Interviewer: What is the target?

Designer: A RelE/ParE family toxin from a type II toxin-antitoxin system in Prevotellaceae. The site is a mostly helical surface mixing hydrophobic and charged side chains.

Interviewer: The target sequence is MAEIVVHKLYEEKERQYIIDAYENFGKKTARKWKEELMKIQNFLKKYPEGKPPFLGAPKFSYLLRGANFMRNFKLVYYYDESLDVVHIVDIWDMRQNPKRFSVSKYK

The starting design, a 70-residue minibinder, is NELEDLYDKLQNLDPSDEKEILELIKLIRKFEKISDDYKTEDKEEVEELKDQMWAVIEEILSDDDEEEDQ

Backbone model:
């Protein structure tokens, strides 16, 4: 099974979205956010290339992929096959302007 | 200071009191807004506090009993 490495940007966004969900919609919605993200991570341990390429992503040294969750959000990741490691790099709100998407933060 | 206020809130939190949890969330938001302003010598304490804040939130979310607001 592949190893999961979460990047700092993802960790910060996960925390902010869960807190936002708790405050705006309550404990059950916040729990749902955490559960959905953990389900995706567990799936990627078994199937690192099991989610489609993130179409429209800028040039990056790896193929960026996306896992949809919670209707309008995408967990953004890539797979390093040589090390068998999944790098989870971002949570993207698909309602945002796609021009704001940038890969320069994924080092 | 803000770090001390957050530590006190974490130590005294009643996880069954929804009002206290919402107050903690507001303090976390305030802390996250200013956390980039801390200097390198404070970074270890800031990171530990972030981890402690998140551990509390995760414990609250992992409670198996769905609490009904009363």
């Amino acid at each position: 099974m592949a190893e999961i490495v979460v990047h700092k940007l993802y960790e910060e966004k996960e925390r902010q979205y869960i807190i936002d969900a708790y405050e705006n919609f309550g404990k059950k919605t916040a729990r749902k956010w955490k559960e959905e993200l953990m389900k995706i991570q567990n799936f990627l341990k078994k199937y690192p290339e099991g989610k489609p390429p993130f179409l429209g992503a800028p040039k990056f040294s790896y193929l960026l992929r996306g896992a949809n969750f919670m209707r309008n959000f995408k967990l953004v990741y890539y797979y390093d096959e040589s090390l068998d490691v999944v790098h989870i790099v971002d949570i993207w709100d698909m309602r945002q302007n796609p021009k704001r998407f940038s890969v320069s933060k994924y080092k | 200071n803000e770090l001390e206020d957050l530590y006190d809130k974490l130590q005294n939190l009643d996880p069954s009191d929804e009002k206290e949890i919402l107050e903690l969330i507001k303090l976390i938001r305030k802390f996250e807004k200013i956390s980039d302003d801390y200097k390198t010598e404070d970074k270890e304490e800031v990171e530990e506090l972030k981890d402690q804040m998140w551990a509390v939130i995760e414990e609250i979310l992992s409670d198996d009993d769905e609490e009904e607001d009363q």

How do they meet?

Designer: The binder's second and third helices lie against the target's Ile19 and Tyr22, with Arg15, Asp20, Glu23, Lys27, Arg31 and Lys34 around them. All structures and outcomes here are computed, not measured. Each trial makes substitutions in the parent, the best binder so far.

Interviewer: Does Ile21 to Tyr improve binding, or is it a liability?

Designer: It's predicted to be a large liability. Ile21, in the second helix, rests against the target's Tyr22. The variant has no reliable binding pose, so I can only infer that a bulky aromatic ring fits poorly there.

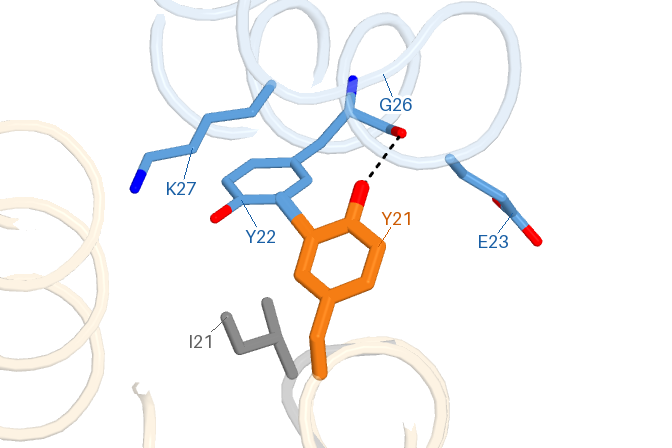
Ile21 to Tyr near the target's Tyr22 and Glu23, with the old side chain gray, the new one orange and target residues blue. Throughout, dashed lines are the polar contacts of just the one model drawn; the text counts only contacts that most of the models share.

Interviewer: How would you characterise Glu18 to Trp with Lys50 to Tyr?

Designer: Unfavourable: predicted binding suffers. Glu18 touches and hydrogen-bonds to the target's Tyr22, while Lys50, in the third helix, sits near a like charge, the target's Lys8. The variant's placement is too uncertain to show what either ring does.

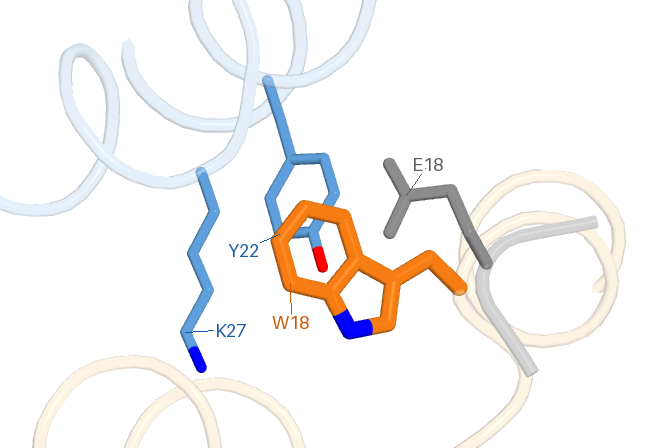
Glu18 to Trp, with the target's Tyr22 and Lys27.

Interviewer: Is it neutral to combine Arg29 to Ile, Lys50 to Tyr and Glu67 to Gly?

Designer: No, it's modelled as detrimental. Arg29 touches the target's Ile19 and forms salt bridges with its Asp20 and Glu23, which isoleucine cannot do. Glu67, in the tail, has no stable contact. Lost charge pairing is a plausible cause, but no dependable pose emerges, and Tyr50 appears in both this setback and the previous one.

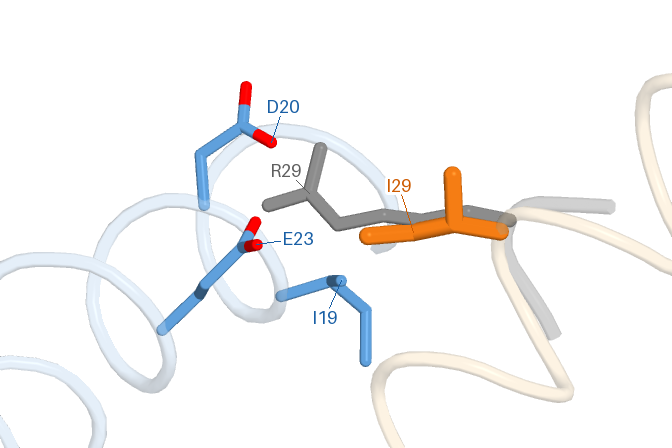
Arg29 to Ile, with the target's Ile19, Asp20 and Glu23.

Interviewer: Would Pro15 to Lys, Trp54 to Phe and Leu61 to Ile be worth keeping?

Designer: Yes, predicted binding improves, and this becomes the parent. The binder's loop position 15 makes no lasting contact either way. Phe54 lies against the target's Arg15, Ile18 and Ile19, as tryptophan does. Ile61 preserves leucine's contacts with the target's Tyr22, Ala30 and Arg31, including a backbone hydrogen bond to Arg31. The new shapes may fit better, but unchanged partners don't explain the gain or single out a substitution.

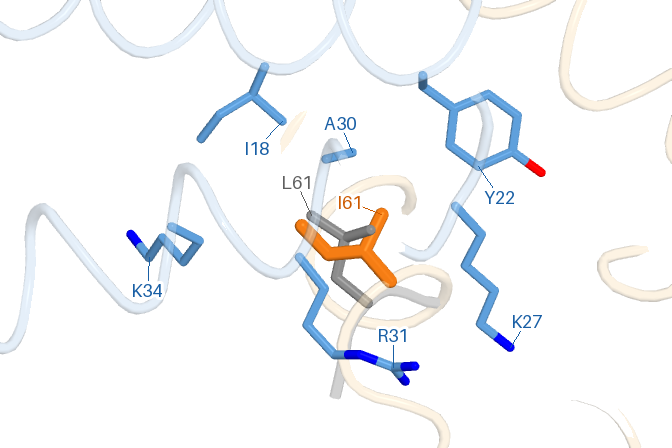
Leu61 to Ile, with target residues including Tyr22, Ala30 and Arg31.

Interviewer: Does a variant with Glu18 to Leu, Ile25 to Met and Ile60 to Val gain or lose affinity?

Designer: It loses predicted affinity. Leu18 still touches the target's Tyr22 but cannot make glutamate's hydrogen bond. Met25 keeps contact with the target's Ile19 and Tyr22, and Val60 keeps a backbone hydrogen bond to its Lys27. The binder's Ile21 also comes away from that tyrosine, so a looser fit around the ring may be the cost.

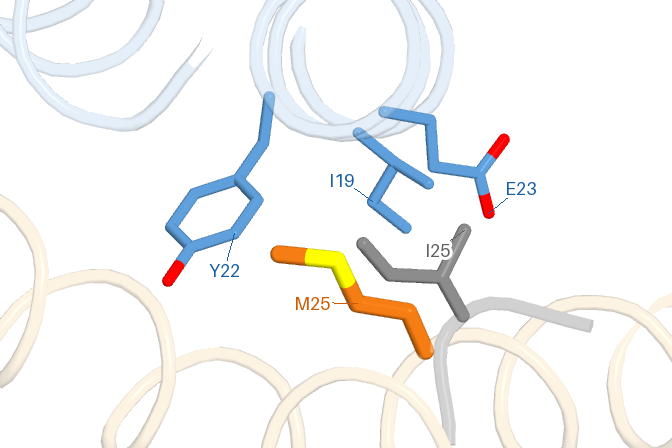
Ile25 to Met, with the target's Ile19, Tyr22 and Glu23.

Interviewer: Would I regret ordering Asp63 to Ser?

Designer: Not really; computed binding is about the same, and the parent stays. Asp63, just past the third helix, has a backbone hydrogen bond to the target's Arg31. Serine only grazes that arginine and the target's Lys27, so the bond seems dispensable.

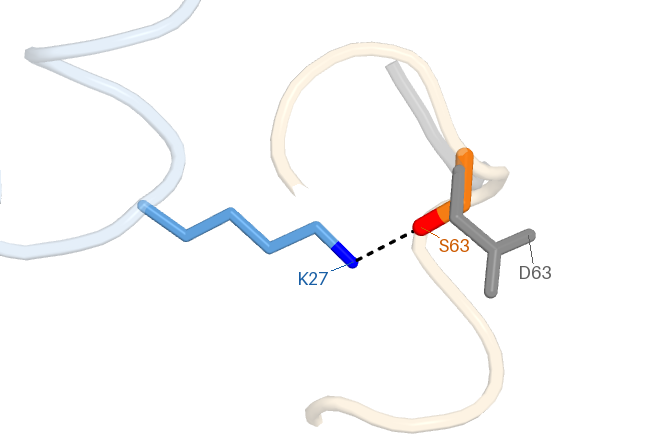
Asp63 to Ser, with the target's Lys27.

Interviewer: Do Glu58 to Leu and Glu68 to Val together help or hurt?

Designer: Neither; the pair is predicted to be neutral and isn't kept. Position 58, in the third helix, trades a salt bridge with the target's Lys34 for packing against it. In the tail, Val68 gives up glutamate's contact with the target's Lys27. The binder's Glu32 gains a salt bridge to the target's Arg15, while its Lys50 nears that same positive charge. These effects may cancel.

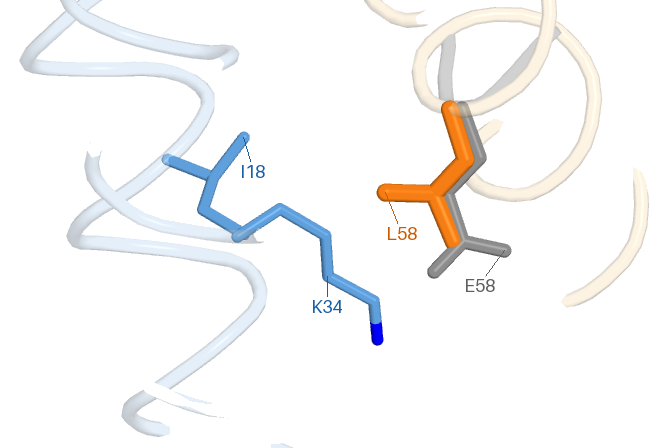
Glu58 to Leu, with the target's Ile18 and Lys34.

Interviewer: What is the effect of Glu18 to Leu with Ile25 to Thr?

Designer: Unfavourable: modelled binding weakens. Leu18 again touches the target's Tyr22 without a hydrogen bond. Thr25, smaller and more polar than isoleucine, reaches the target's Ile19 but no longer its Tyr22. Both Leu18 variants also alter position 25, so I can't divide the blame.

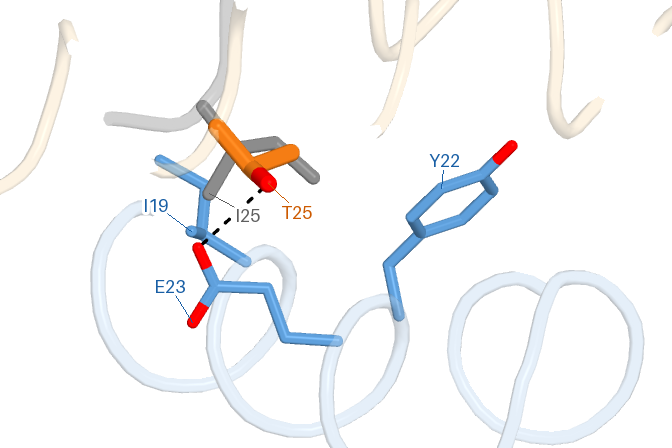
Ile25 to Thr, with the target's Ile19, Tyr22 and Glu23.

Interviewer: Is Ile28 to Val a neutral change?

Designer: No, it's predicted to be detrimental. Ile28, in the second helix, touches the target's Ile19, and the shorter valine doesn't. The binder's Ile25 picks up the target's Glu23, but the target's Tyr22 loses its hydrogen bond with Glu18 and its contact with Ile61. Removing one carbon may shift how the whole binder sits.

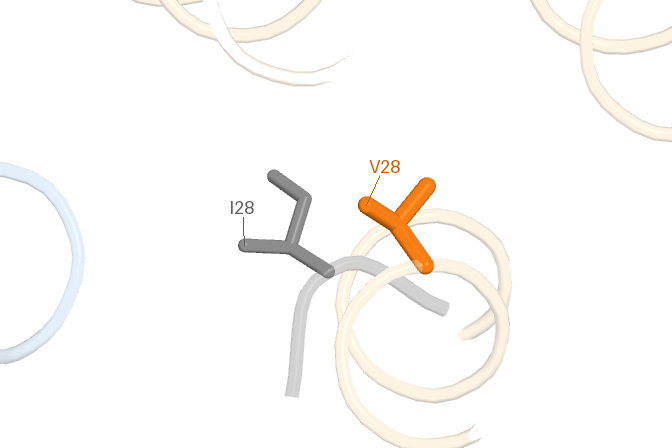
Ile28 to Val, with the old binder laid onto the new pose and no target residue close enough to draw.

Interviewer: Would Glu58 to Leu alone be worth keeping?

Designer: Yes, binding is expected to improve, and it joins the parent. Leucine again replaces the salt bridge by packing against the target's Lys34, whose long carbon chain can suit a hydrophobic neighbour. The binder's Glu47 gains a salt bridge and a backbone hydrogen bond to the target's Arg15, though it also nears the target's Glu12. The binder's Glu18 and Ile28 lose their contacts, so those aren't indispensable. By comparison, Val68 appears to have masked this benefit earlier.

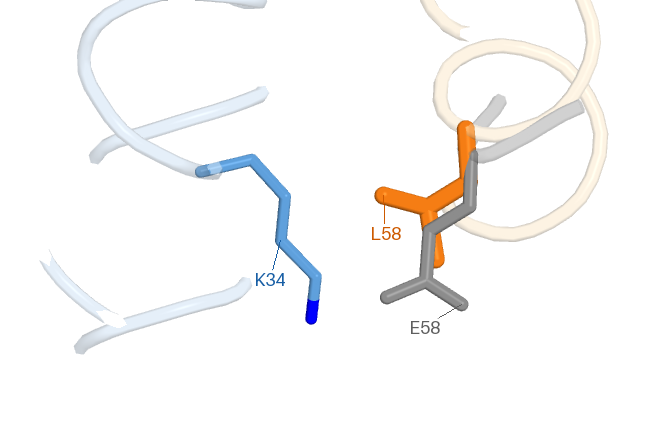
Glu58 to Leu, with the target's Lys34.

Interviewer: Does affinity rise or fall with Glu47 to Gln, Phe54 to Ala and Glu66 to Leu?

Designer: Predicted affinity falls sharply. Gln47 touches the target's Glu12 without the charge repulsion, but forfeits glutamate's bonds to the target's Arg15. Ala54 still meets the target's Arg15 and Ile19, but loses the ring's reach to its Glu14 and Ile18. Position 66 has no stable contact either way. Other contacts rearrange, with the binder's Ile25 leaving the target's Tyr22. I suspect the missing ring and salt bridge, though neither is tested alone.

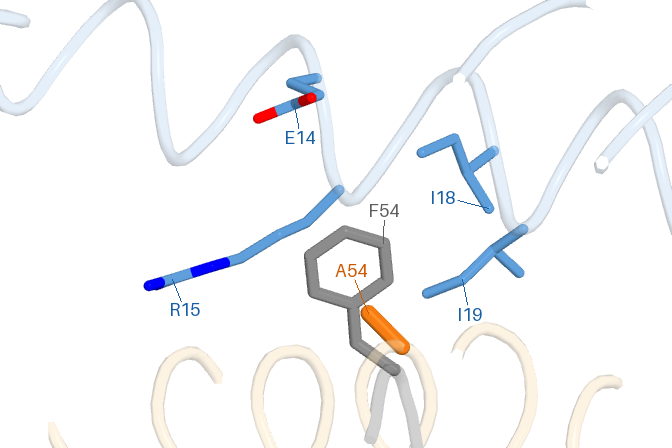
Phe54 to Ala, with the target's Glu14, Arg15, Ile18 and Ile19.

Interviewer: Is Glu67 to Ile something I'd regret ordering?

Designer: Not really; predicted binding hardly moves, and the parent stands. Neither side chain settles against the target, so the added hydrophobic surface apparently finds no partner.

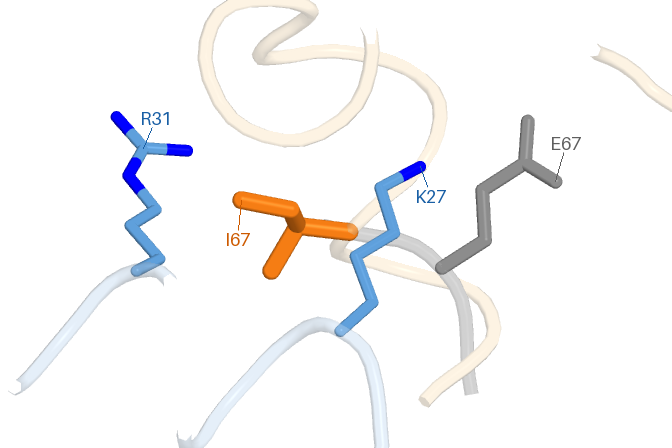
Glu67 to Ile, with the old binder laid onto the new pose and the target's Lys27 and Arg31 drawn.

Interviewer: Is Arg29 to Lys with Ile60 to Val an improvement or a liability?

Designer: A predicted improvement, and both are carried forward. Lys29 keeps the positive charge and the salt bridges to the target's Asp20 and Glu23. Val60 rests against the target's Lys27, just as isoleucine does. The contacts don't reveal why this is better or which substitution matters.

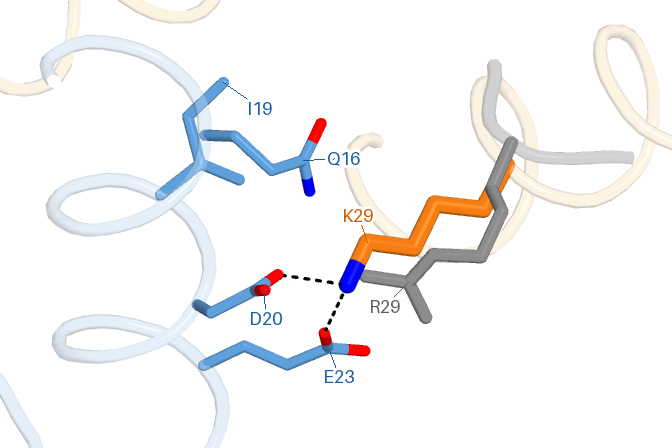
Arg29 to Lys, with the target's Gln16, Ile19, Asp20 and Glu23.

Interviewer: How would you characterise Asp51 to Arg?

Designer: Neutral: computed binding is essentially unaltered, so Asp51 stays. Its salt bridge from the third helix to the target's Arg15 gives way to contact between like charges. However, the binder's Lys50 moves away from that arginine and, along with Met53, meets the target's Ile19, which may compensate.

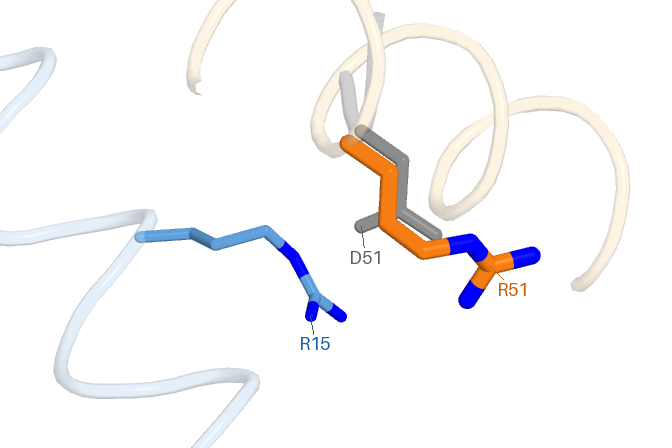
Asp51 to Arg, with the target's Arg15.

Interviewer: Is Glu66 to Asp neutral for binding?

Designer: Yes, it's modelled as neutral and isn't adopted. It shortens an acidic tail residue that has no lasting target contact before or after.

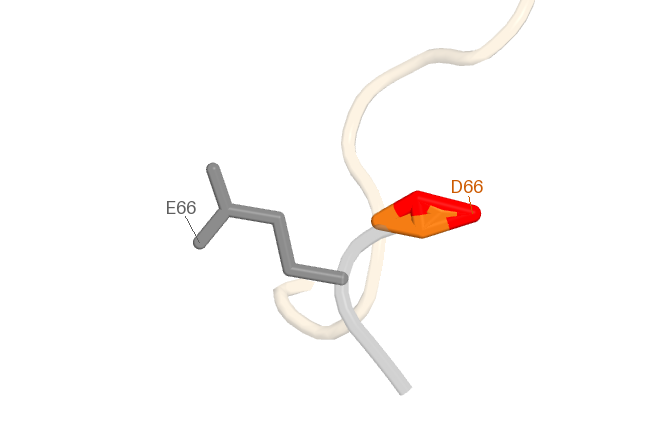
Glu66 to Asp, with no target residue close enough to draw.

Interviewer: Would Glu18 to Gln with Asp63 to Ser be worth keeping?

Designer: No, predicted binding declines steeply. Glu18 lies against the target's Tyr22 in this parent, whereas glutamine only brushes it. Position 63 makes no stable contact in either form. Contacts shift elsewhere too: the binder's Ile28 and Lys29 gain the target's Ile19, while its Glu47 loses the backbone hydrogen bond to the target's Arg15. Ser63 was harmless on an earlier parent, which points towards Gln18 without proving it.

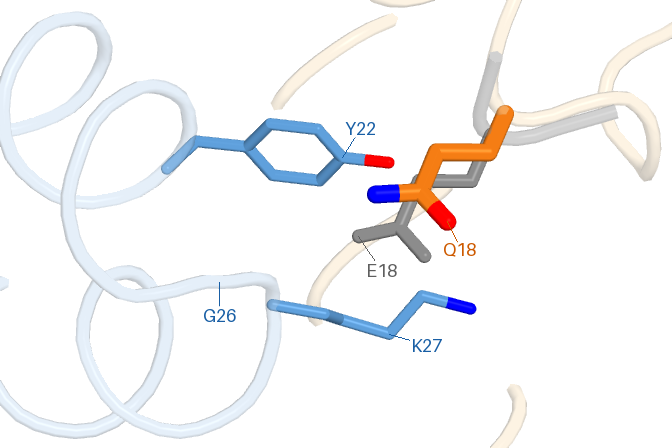
Glu18 to Gln, with the target's Tyr22, Gly26 and Lys27.

Interviewer: Which design comes out best?

Designer: The one with Pro15 to Lys, Arg29 to Lys, Trp54 to Phe, Glu58 to Leu, Ile60 to Val and Leu61 to Ile. It is predicted to bind far better than the start, with a confidently modelled interface.

Its sequence is NELEDLYDKLQNLDKSDEKEILELIKLIKKFEKISDDYKTEDKEEVEELKDQMFAVILEVISDDDEEEDQ

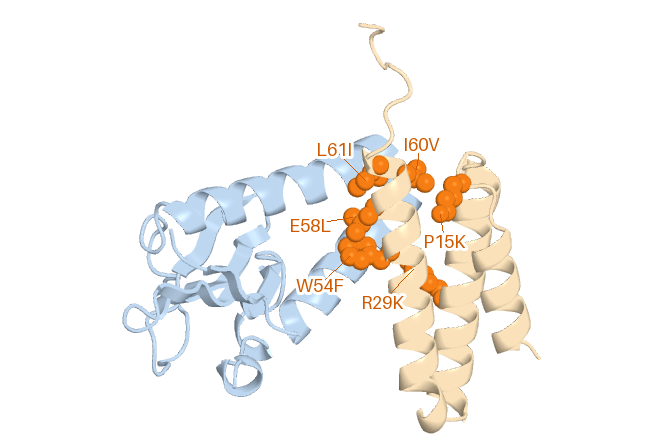
The final complex, with the target pale blue, the binder pale orange and side chains that differ from the start as orange spheres.

Interviewer: So what does this target want from a binder?

Designer: The predictions favour aliphatic side chains around the target's Ile19 and Tyr22, supplied by the binder's Ile21, Leu22, Ile25 and Ile57. They favour an aromatic ring at binder position 54 against the target's Arg15 and Ile18. Hydrophobic Leu58, Val60 and Ile61 suit the target's stretch from Lys27 to Lys34.

Among the charges, they favour a positive residue at binder position 29 facing the target's Asp20 and Glu23, and glutamate at 47 beside its Arg15. Position 51 tolerates charge reversal, and single substitutions at 63, 66 and 67 matter little.

They argue against tyrosine at binder position 21 and shortening Ile28. More tentatively, since these changes only come in combinations, avoid replacing Glu18 or Ile25, putting tyrosine at 50, or stripping the ring from 54.